# Substitutions in a minibinder against a DUF429 domain-containing protein

The starting design was a 66-residue minibinder with three strands and a helix, set against a DUF429 domain-containing protein from Pseudomonadales.

Target sequence: MLFAIDTPLGFSKGFTDLIVSRRAPAQIFSSSSNPYLHRETERFLFERGLSPLSPIKDMIGSQATKGIHFLARFAPELERCGLWTDGSSIHAIEAYPSACKRSASIRALRLPFYEDIDGTASAKAKPRDELYHPDLEDALTCALIGWAFEKRPDLLAHPPPTIDPSEGWIYVPSDGLKEVEKG

Starting design: MLRLLKLARFAEDIFLAIFRDDDGRFYVALRDPGDPDADPVPLALRSELAPRLIRELREFARRRRR

In silico complex, binder last:
């Protein structure tokens, strides 16, 4: 089974080096160059028009501990950057469902299950708030990202080989990303 | 083909989606949006339910022919 989790599954390498090894740069010139605030996967997404929350910058470290604790118990082995396993039947990834707002491919995958979210085939069977719970829709989307990770990896953005695998990686559909600004 | 087996609030603030494909593989989403107005509840306490979920899915897969 594969788990798709939408909490941060890691911290920046710079932060880990600071708290574990007391390793720090001599200077930090700007927040954009600050090694503590963001993981490389978050910087990648920020440059491409998404705004994932950061455990350090956005103070959601408690949410990160929830996902990391799940990994420690059920999928503790890092198979490769962004992929955790128990060495057997369990795999886990981090997913970001808000990226799918711009994704035609994920929207198309989600469409056959629209009636399961909305209830019956009757167009007026449920009130709107019962039809669309944003967290249920996001859970569905995360599970579809998990499926794509295994069956349609071509739909997703994958980690470059240069990042520290311990930071993890946020899986999103490639067609949900904006072009990188020329800088 | 993907088959949606479950789409529900699993616990107080955890949302669960489960798909199964034609190969019998499960794809499970854990959405934890958090509550900004409450003390953080560790996923470790709520993840005591995760061993039951994992065990149930493994037993379900074992009852099916390969």
């Amino acid at each position: 089974m594969l788990f798709a989790i939408d909490t941060p599954l890691g911290f920046s390498k710079g932060f880990t080096d600071l708290i574990v090894s007391r390793r720090a740069p001599a200077q930090i010139f700007s927040s954009s160059s600050n090694p503590y605030l963001h993981r490389e996967t978050e910087r990648f997404l920020f440059e491409r028009g998404l705004s994932p929350l950061s455990p350090i910058k956005d103070m959601i470290g408690s949410q990160a501990t929830k996902g990391i604790h799940f990994l420690a118990r059920f999928a503790p082995e890092l198979e490769r950057c962004g992929l955790w396993t128990d060495g057997s039947s369990i795999h886990a990834i981090e997913a970001y469902p808000s990226a799918c707002k711009r994704s035609a491919s994920i929207r198309a995958l989600r469409l056959p299950f629209y009636e399961d979210i909305d209830g019956t085939a009757s167009a007026k069977a449920k009130p709107r708030d019962e039809l669309y719970h944003p967290d249920l829709e996001d859970a569905l989307t995360c599970a579809l990202i998990g499926w794509a990770f295994e069956k349609r990896p071509d739909l997703l953005a994958h980690p470059p080989p240069t990042i520290d695998p311990s930071e993890g990686w946020i899986y999103v559909p490639s067609d949900g990303l904006k072009e990188v600004e020329k800088g | 083909m993907l088959r949606l087996l479950k789409l529900a609030r699993f616990a107080e603030d955890i949302f669960l989606a489960i798909f199964r494909d034609d190969d019998g593989r499960f794809y499970v989403a854990l959405r934890d949006p958090g509550d900004p107005d409450a003390d953080p509840v560790p996923l470790a306490l709520r993840s005591e339910l995760a061993p039951r979920l994992i065990r149930e899915l493994r037993e379900f897969a074992r009852r099916r022919r390969r």

The binder's third strand paired, backbone to backbone, with target residues L2, A4 and D6. Side chains from its sheet covered the helical stretch from target D135 to K151, while its helix lay over target M1, F3, F74 and I90. All structures and effects on binding described here were computed predictions, not measurements. Each substitution was made in the best design so far, called the reference.

## Y27→N

Binder Y27, on the third strand, lay against target L2, G146, W147 and E150 and hydrogen-bonded to E150. Introducing Y27→N greatly decreased the predicted affinity. The design could not be placed reliably on the target, probably because asparagine is too short and polar to cover the surface under the ring.

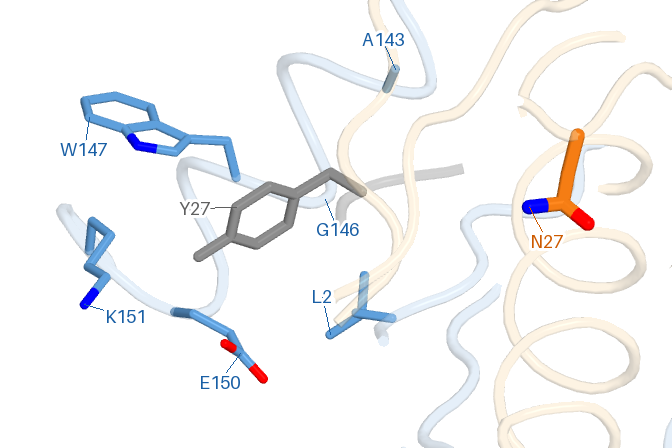
Y27→N overlaid on the reference pose near target L2, W147 and E150, with the old side chain gray, the new one orange and target residues blue. Dashes in these pictures mark polar contacts in a single prediction; the text follows the consensus of the predictions, so the two can differ.

## R31→Y

Further along that strand, binder R31 formed salt bridges with target D6, D135 and D138 and touched A139. The R31→Y design was predicted to be a far worse binder. No dependable pose emerged. A neutral ring presumably could not replace a positive charge amid these clustered carboxylates.

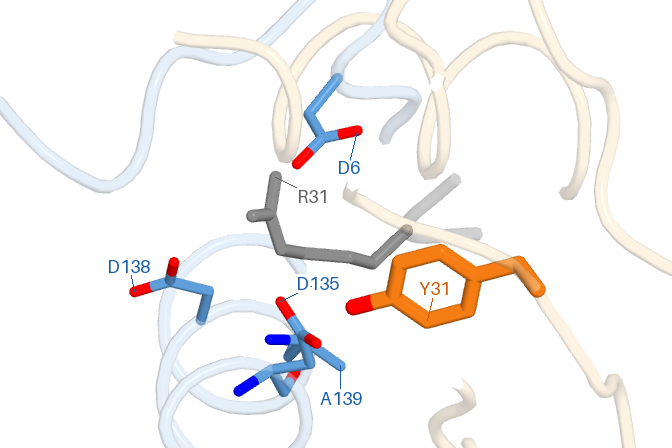
R31→Y overlaid on the reference pose, with target D6, D135, D138 and A139.

## A29→Q

Binder A29, also on the third strand, faced target A139, C142 and A143. Of the reference and the A29→Q design, neither was clearly the better predicted binder. Glutamine kept those contacts and hydrogen-bonded to target D6 and the backbone of A4, but binder L30 lost its backbone bonds to the same residues and its contact with target F3. Gains and losses may have cancelled, and alanine was retained.

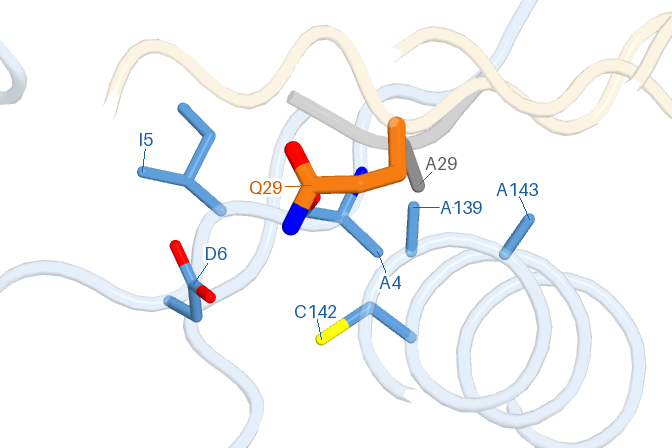
A29→Q with target A4, D6, A139, C142 and A143.

## A17→L

On the second strand, binder A17 rested against target A139. With A17→L in place, the target was predicted to be engaged far less well than by the reference. The design had no reliable placement, suggesting that leucine was too bulky for the space between the binder's sheet and the target's helix.

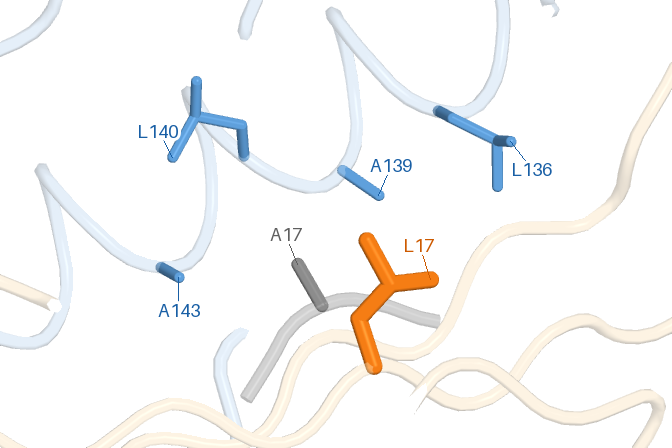
A17→L with target L136, A139, L140 and A143.

## I54→V

I54, in the binder's helix, sat among target M1, F3, F74 and I90. Predicted binding went down sharply with I54→V. The pose became uncertain, although valine is only one carbon smaller. This hydrophobic patch may need a closely fitting side chain.

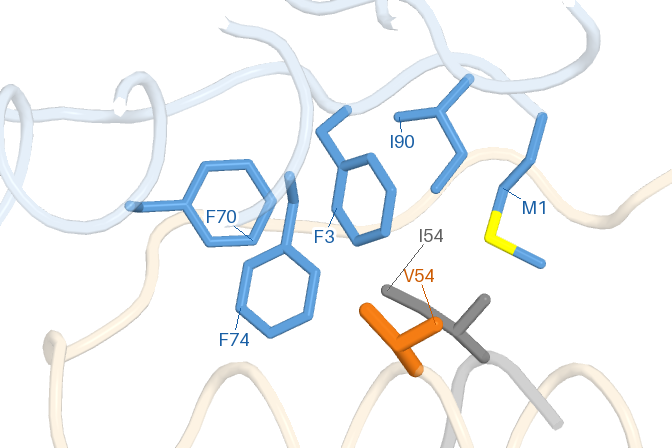
I54→V with target M1, F3, F74 and I90.

## L57→V

About a helical turn later, binder L57 touched target M1. Introducing L57→V greatly lowered the computed affinity. Valine still contacted M1, but the binder adopted a different pose. The shorter reach of valine, or its weaker preference for helices, may have been responsible.

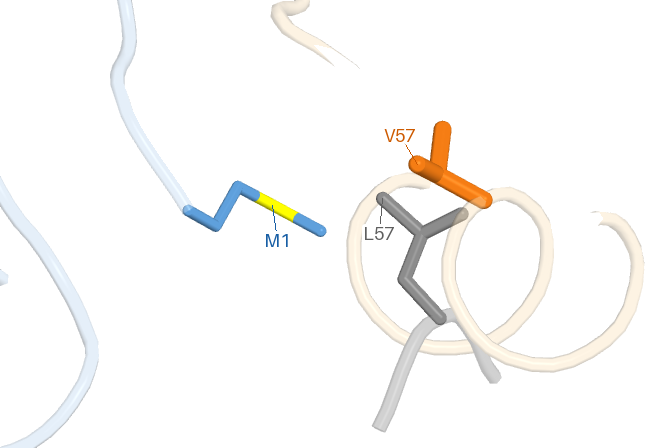
L57→V beside target M1.

## R58→K

From the binder's helix, R58 made a salt bridge with target D86, a hydrogen bond to S89 and contact with I90. The prediction marked R58→K as a roughly neutral change. Lysine lay against target M1 and I90 without those polar interactions, so they seemed dispensable or replaceable by packing. The reference kept arginine.

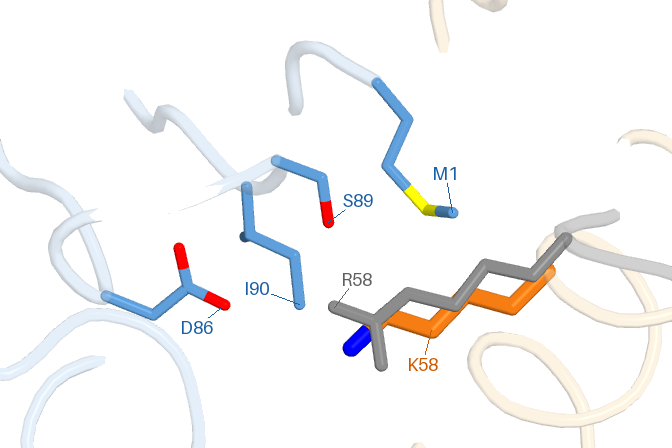
R58→K with target M1, D86, S89 and I90.

## L2→K

Binder L2, in the N-terminal loop, leaned on target W147. Between the reference and the L2→K design, the better predicted binder was the reference, by a wide margin. No trustworthy pose was found. Lysine may have spoiled a nonpolar contact with the tryptophan, though that contact alone hardly explained so large a loss.

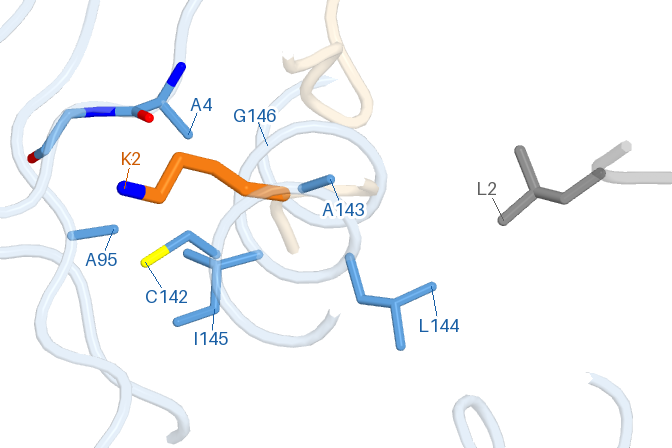
L2→K overlaid on the reference pose, with target A4, I5, A95 and C142 to G146.

## I54→Y

This substitution put an aromatic ring where binder I54 met target M1, F3, F74 and I90. With I54→Y in place, modelled engagement of the target was far worse than in the reference. The binder sat differently, and tyrosine touched only target M1. Taken with valine, this suggested a site sensitive to shape, suiting neither the smaller nor the larger replacement.

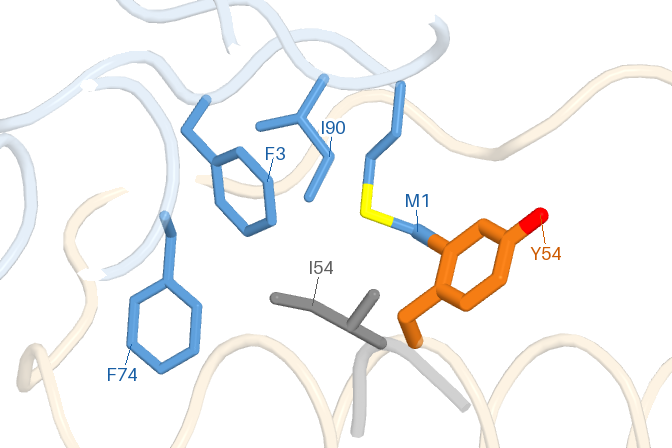
I54→Y with target M1, F3, F74 and I90.

## D32→K

Binder D32, in the loop after the third strand, formed a salt bridge with target K66, touched T7 and hydrogen-bonded through its backbone to D6. Predicted binding went down with D32→K. Lysine only grazed target D135, and the pose shifted, separating binder P33 from target D135 and binder I54 from target I90. Binder R58 also lost its salt bridge. Repulsion from target K66 was a plausible cause, as was the longer side chain.

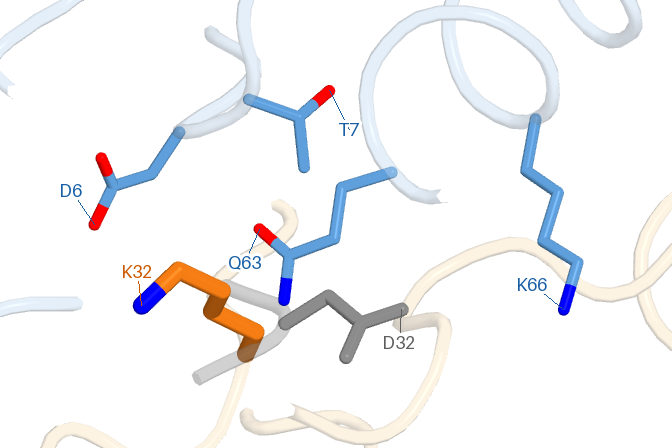
D32→K with target D6, T7, Q63 and K66.

## F19→D

From the second strand, binder F19 covered target F113, L140, A143 and L144. Introducing F19→D caused a large drop in expected affinity. The design found no convincing position, probably because burying a carboxylate against this nonpolar surface would strip it of water without supplying a partner.

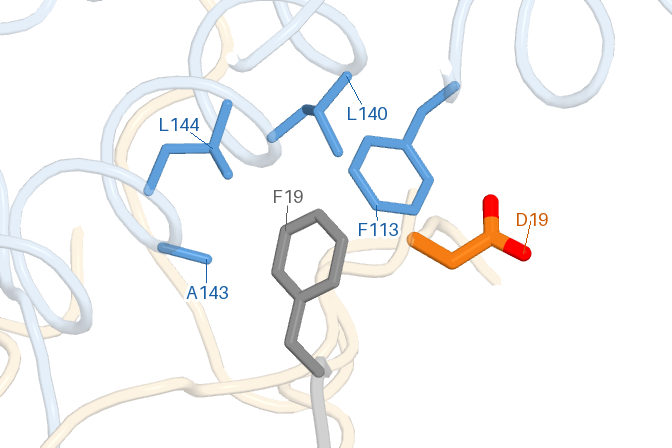
F19→D overlaid on the reference pose, with target F113, L140, A143 and L144.

## P40→N

Binder P40 lay in a loop and had no consistent contact with the target. P40→N was computed to be an essentially neutral substitution. Asparagine merely brushed target K66, in keeping with a peripheral position, and the change was not carried forward.

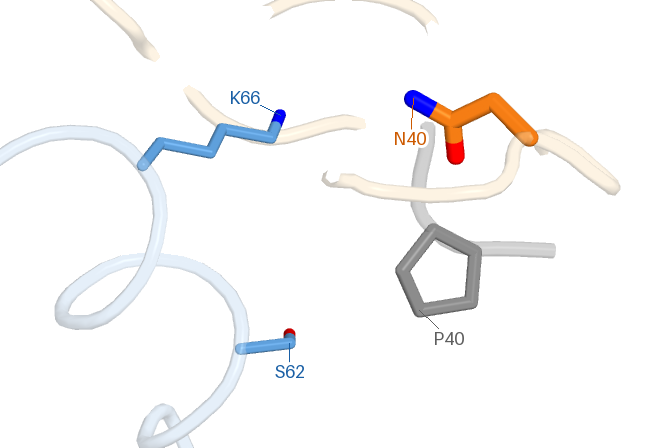
P40→N with target S62 and K66.

## P51→A

P51 sat within the binder's helix, against target F74. Of the reference and the P51→A design, the latter was by far the better predicted binder, and it became the new reference.

Alanine still touched target F74. Binder S47 gained a hydrogen bond to target R73, binder R31 gained one to the backbone of target D135, and binder R46 came against target K66. Meanwhile, binder L30 lost its contact with target F3 and its backbone bonds to A4 and D6. Proline lacks the amide hydrogen used in helical hydrogen bonding, so alanine may have allowed a more regular, better seated helix.

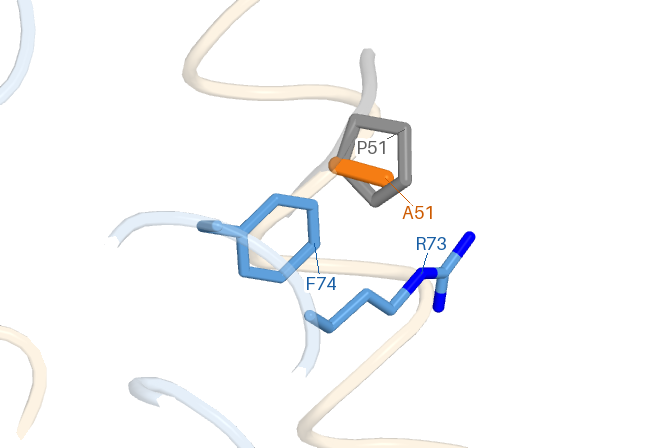
P51→A with target R73 and F74.

## R46→F

In the new reference, R46 of the binder's helix lay against target K66, bringing like charges close together. With R46→F in place, the target was predicted to be engaged much more poorly. No pose could be assigned with confidence, and the contacts did not explain why. Removing an apparent repulsion evidently did not make up for exchanging a flexible, polar side chain for a rigid, nonpolar ring.

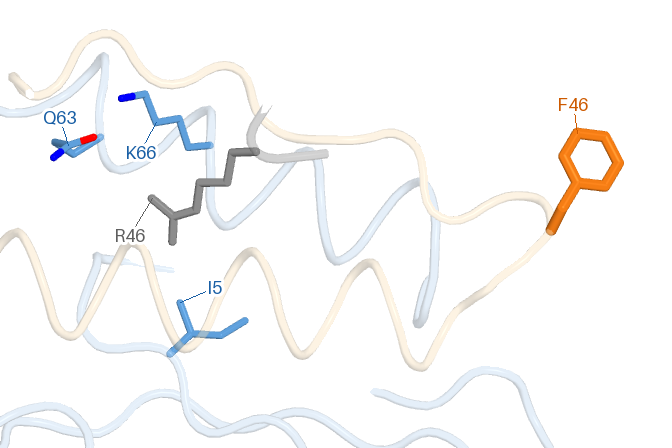
R46→F overlaid on the reference pose, with target I5, Q63 and K66.

## F19→L

This design placed leucine where binder F19 met target F113, L140, A143 and L144. Predicted binding stayed about level with F19→L. Leucine reached the same residues, and binder R46 gained a hydrogen bond to the backbone of target K66. Binder L4 lost contact with target L140, and binder R31 its bond to the backbone of target D135. Set beside aspartate, this suggested that hydrophobicity mattered more than aromaticity. Phenylalanine was retained.

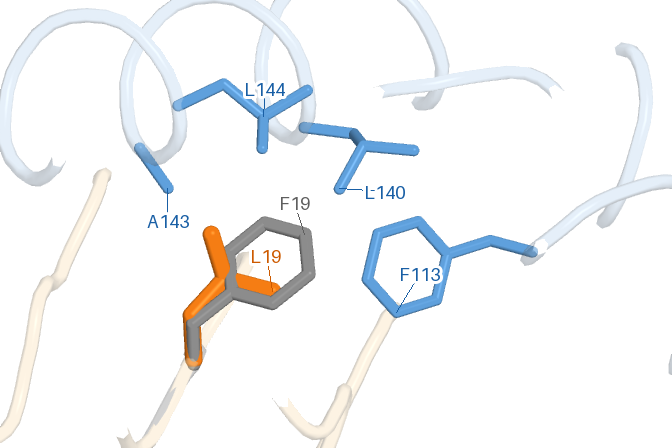
F19→L with target F113, L140, A143 and L144.

## D32→N

In the reference carrying A51, binder D32 made a salt bridge with target K66 and a hydrogen bond from its backbone to Q63. Introducing D32→N increased the predicted affinity, and the substitution was kept.

Asparagine gave up the salt bridge, retained the bond to target Q63, touched T7 and bonded to D6 through both backbone and side chain. Binder D13 now paired with target K66, and binder L30 regained its contact with target F3 and its backbone bond to A4. Binder R31 lost its packing against target D6 and its bond to the D135 backbone. Near both acidic D6 and basic K66 of the target, a compact neutral amide probably fitted better than either aspartate or lysine.

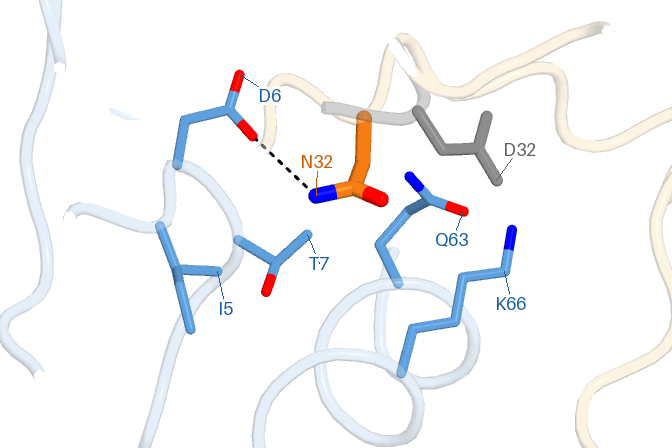
D32→N with target D6, T7, Q63 and K66.

## The design with P51→A and D32→N

The best design carried both substitutions and was predicted to bind far better than the starting design, with a confidently modelled interface.

Final design: MLRLLKLARFAEDIFLAIFRDDDGRFYVALRNPGDPDADPVPLALRSELAARLIRELREFARRRRR

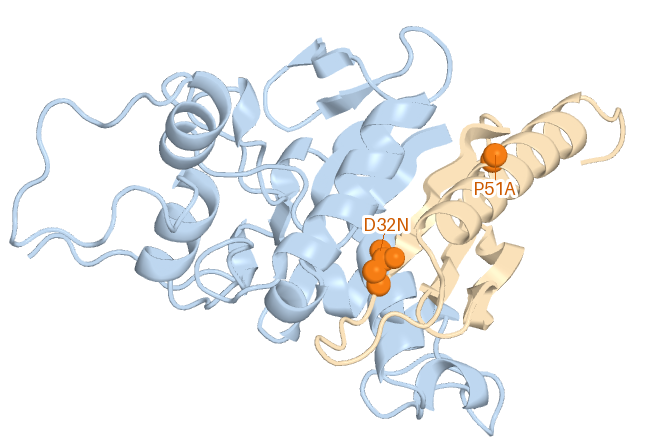
The final complex, with the target pale blue, the binder pale orange and the side chains that differ from the start as orange spheres.

The predictions favored a binder that paired its third strand with the target's N-terminal strand and covered the neighboring hydrophobic surfaces. Around the binder's sheet, that meant tyrosine at 27, leucine at 2, phenylalanine or leucine at 19, and a small residue at 17. In its helix, they favored isoleucine at 54, leucine at 57 and alanine over proline at 51. The preferred polar residues were arginine at 31, facing the target's aspartate cluster, and asparagine at 32.

Binder positions 29, 40 and 58 tolerated the substitutions tried without predicted gain. The changes to avoid were charge at the nonpolar contacts of 2 and 19, extra bulk at 17, a short polar residue at 27, valine at 54 or 57, lysine at 32, and aromatic replacements at 31, 46 or 54.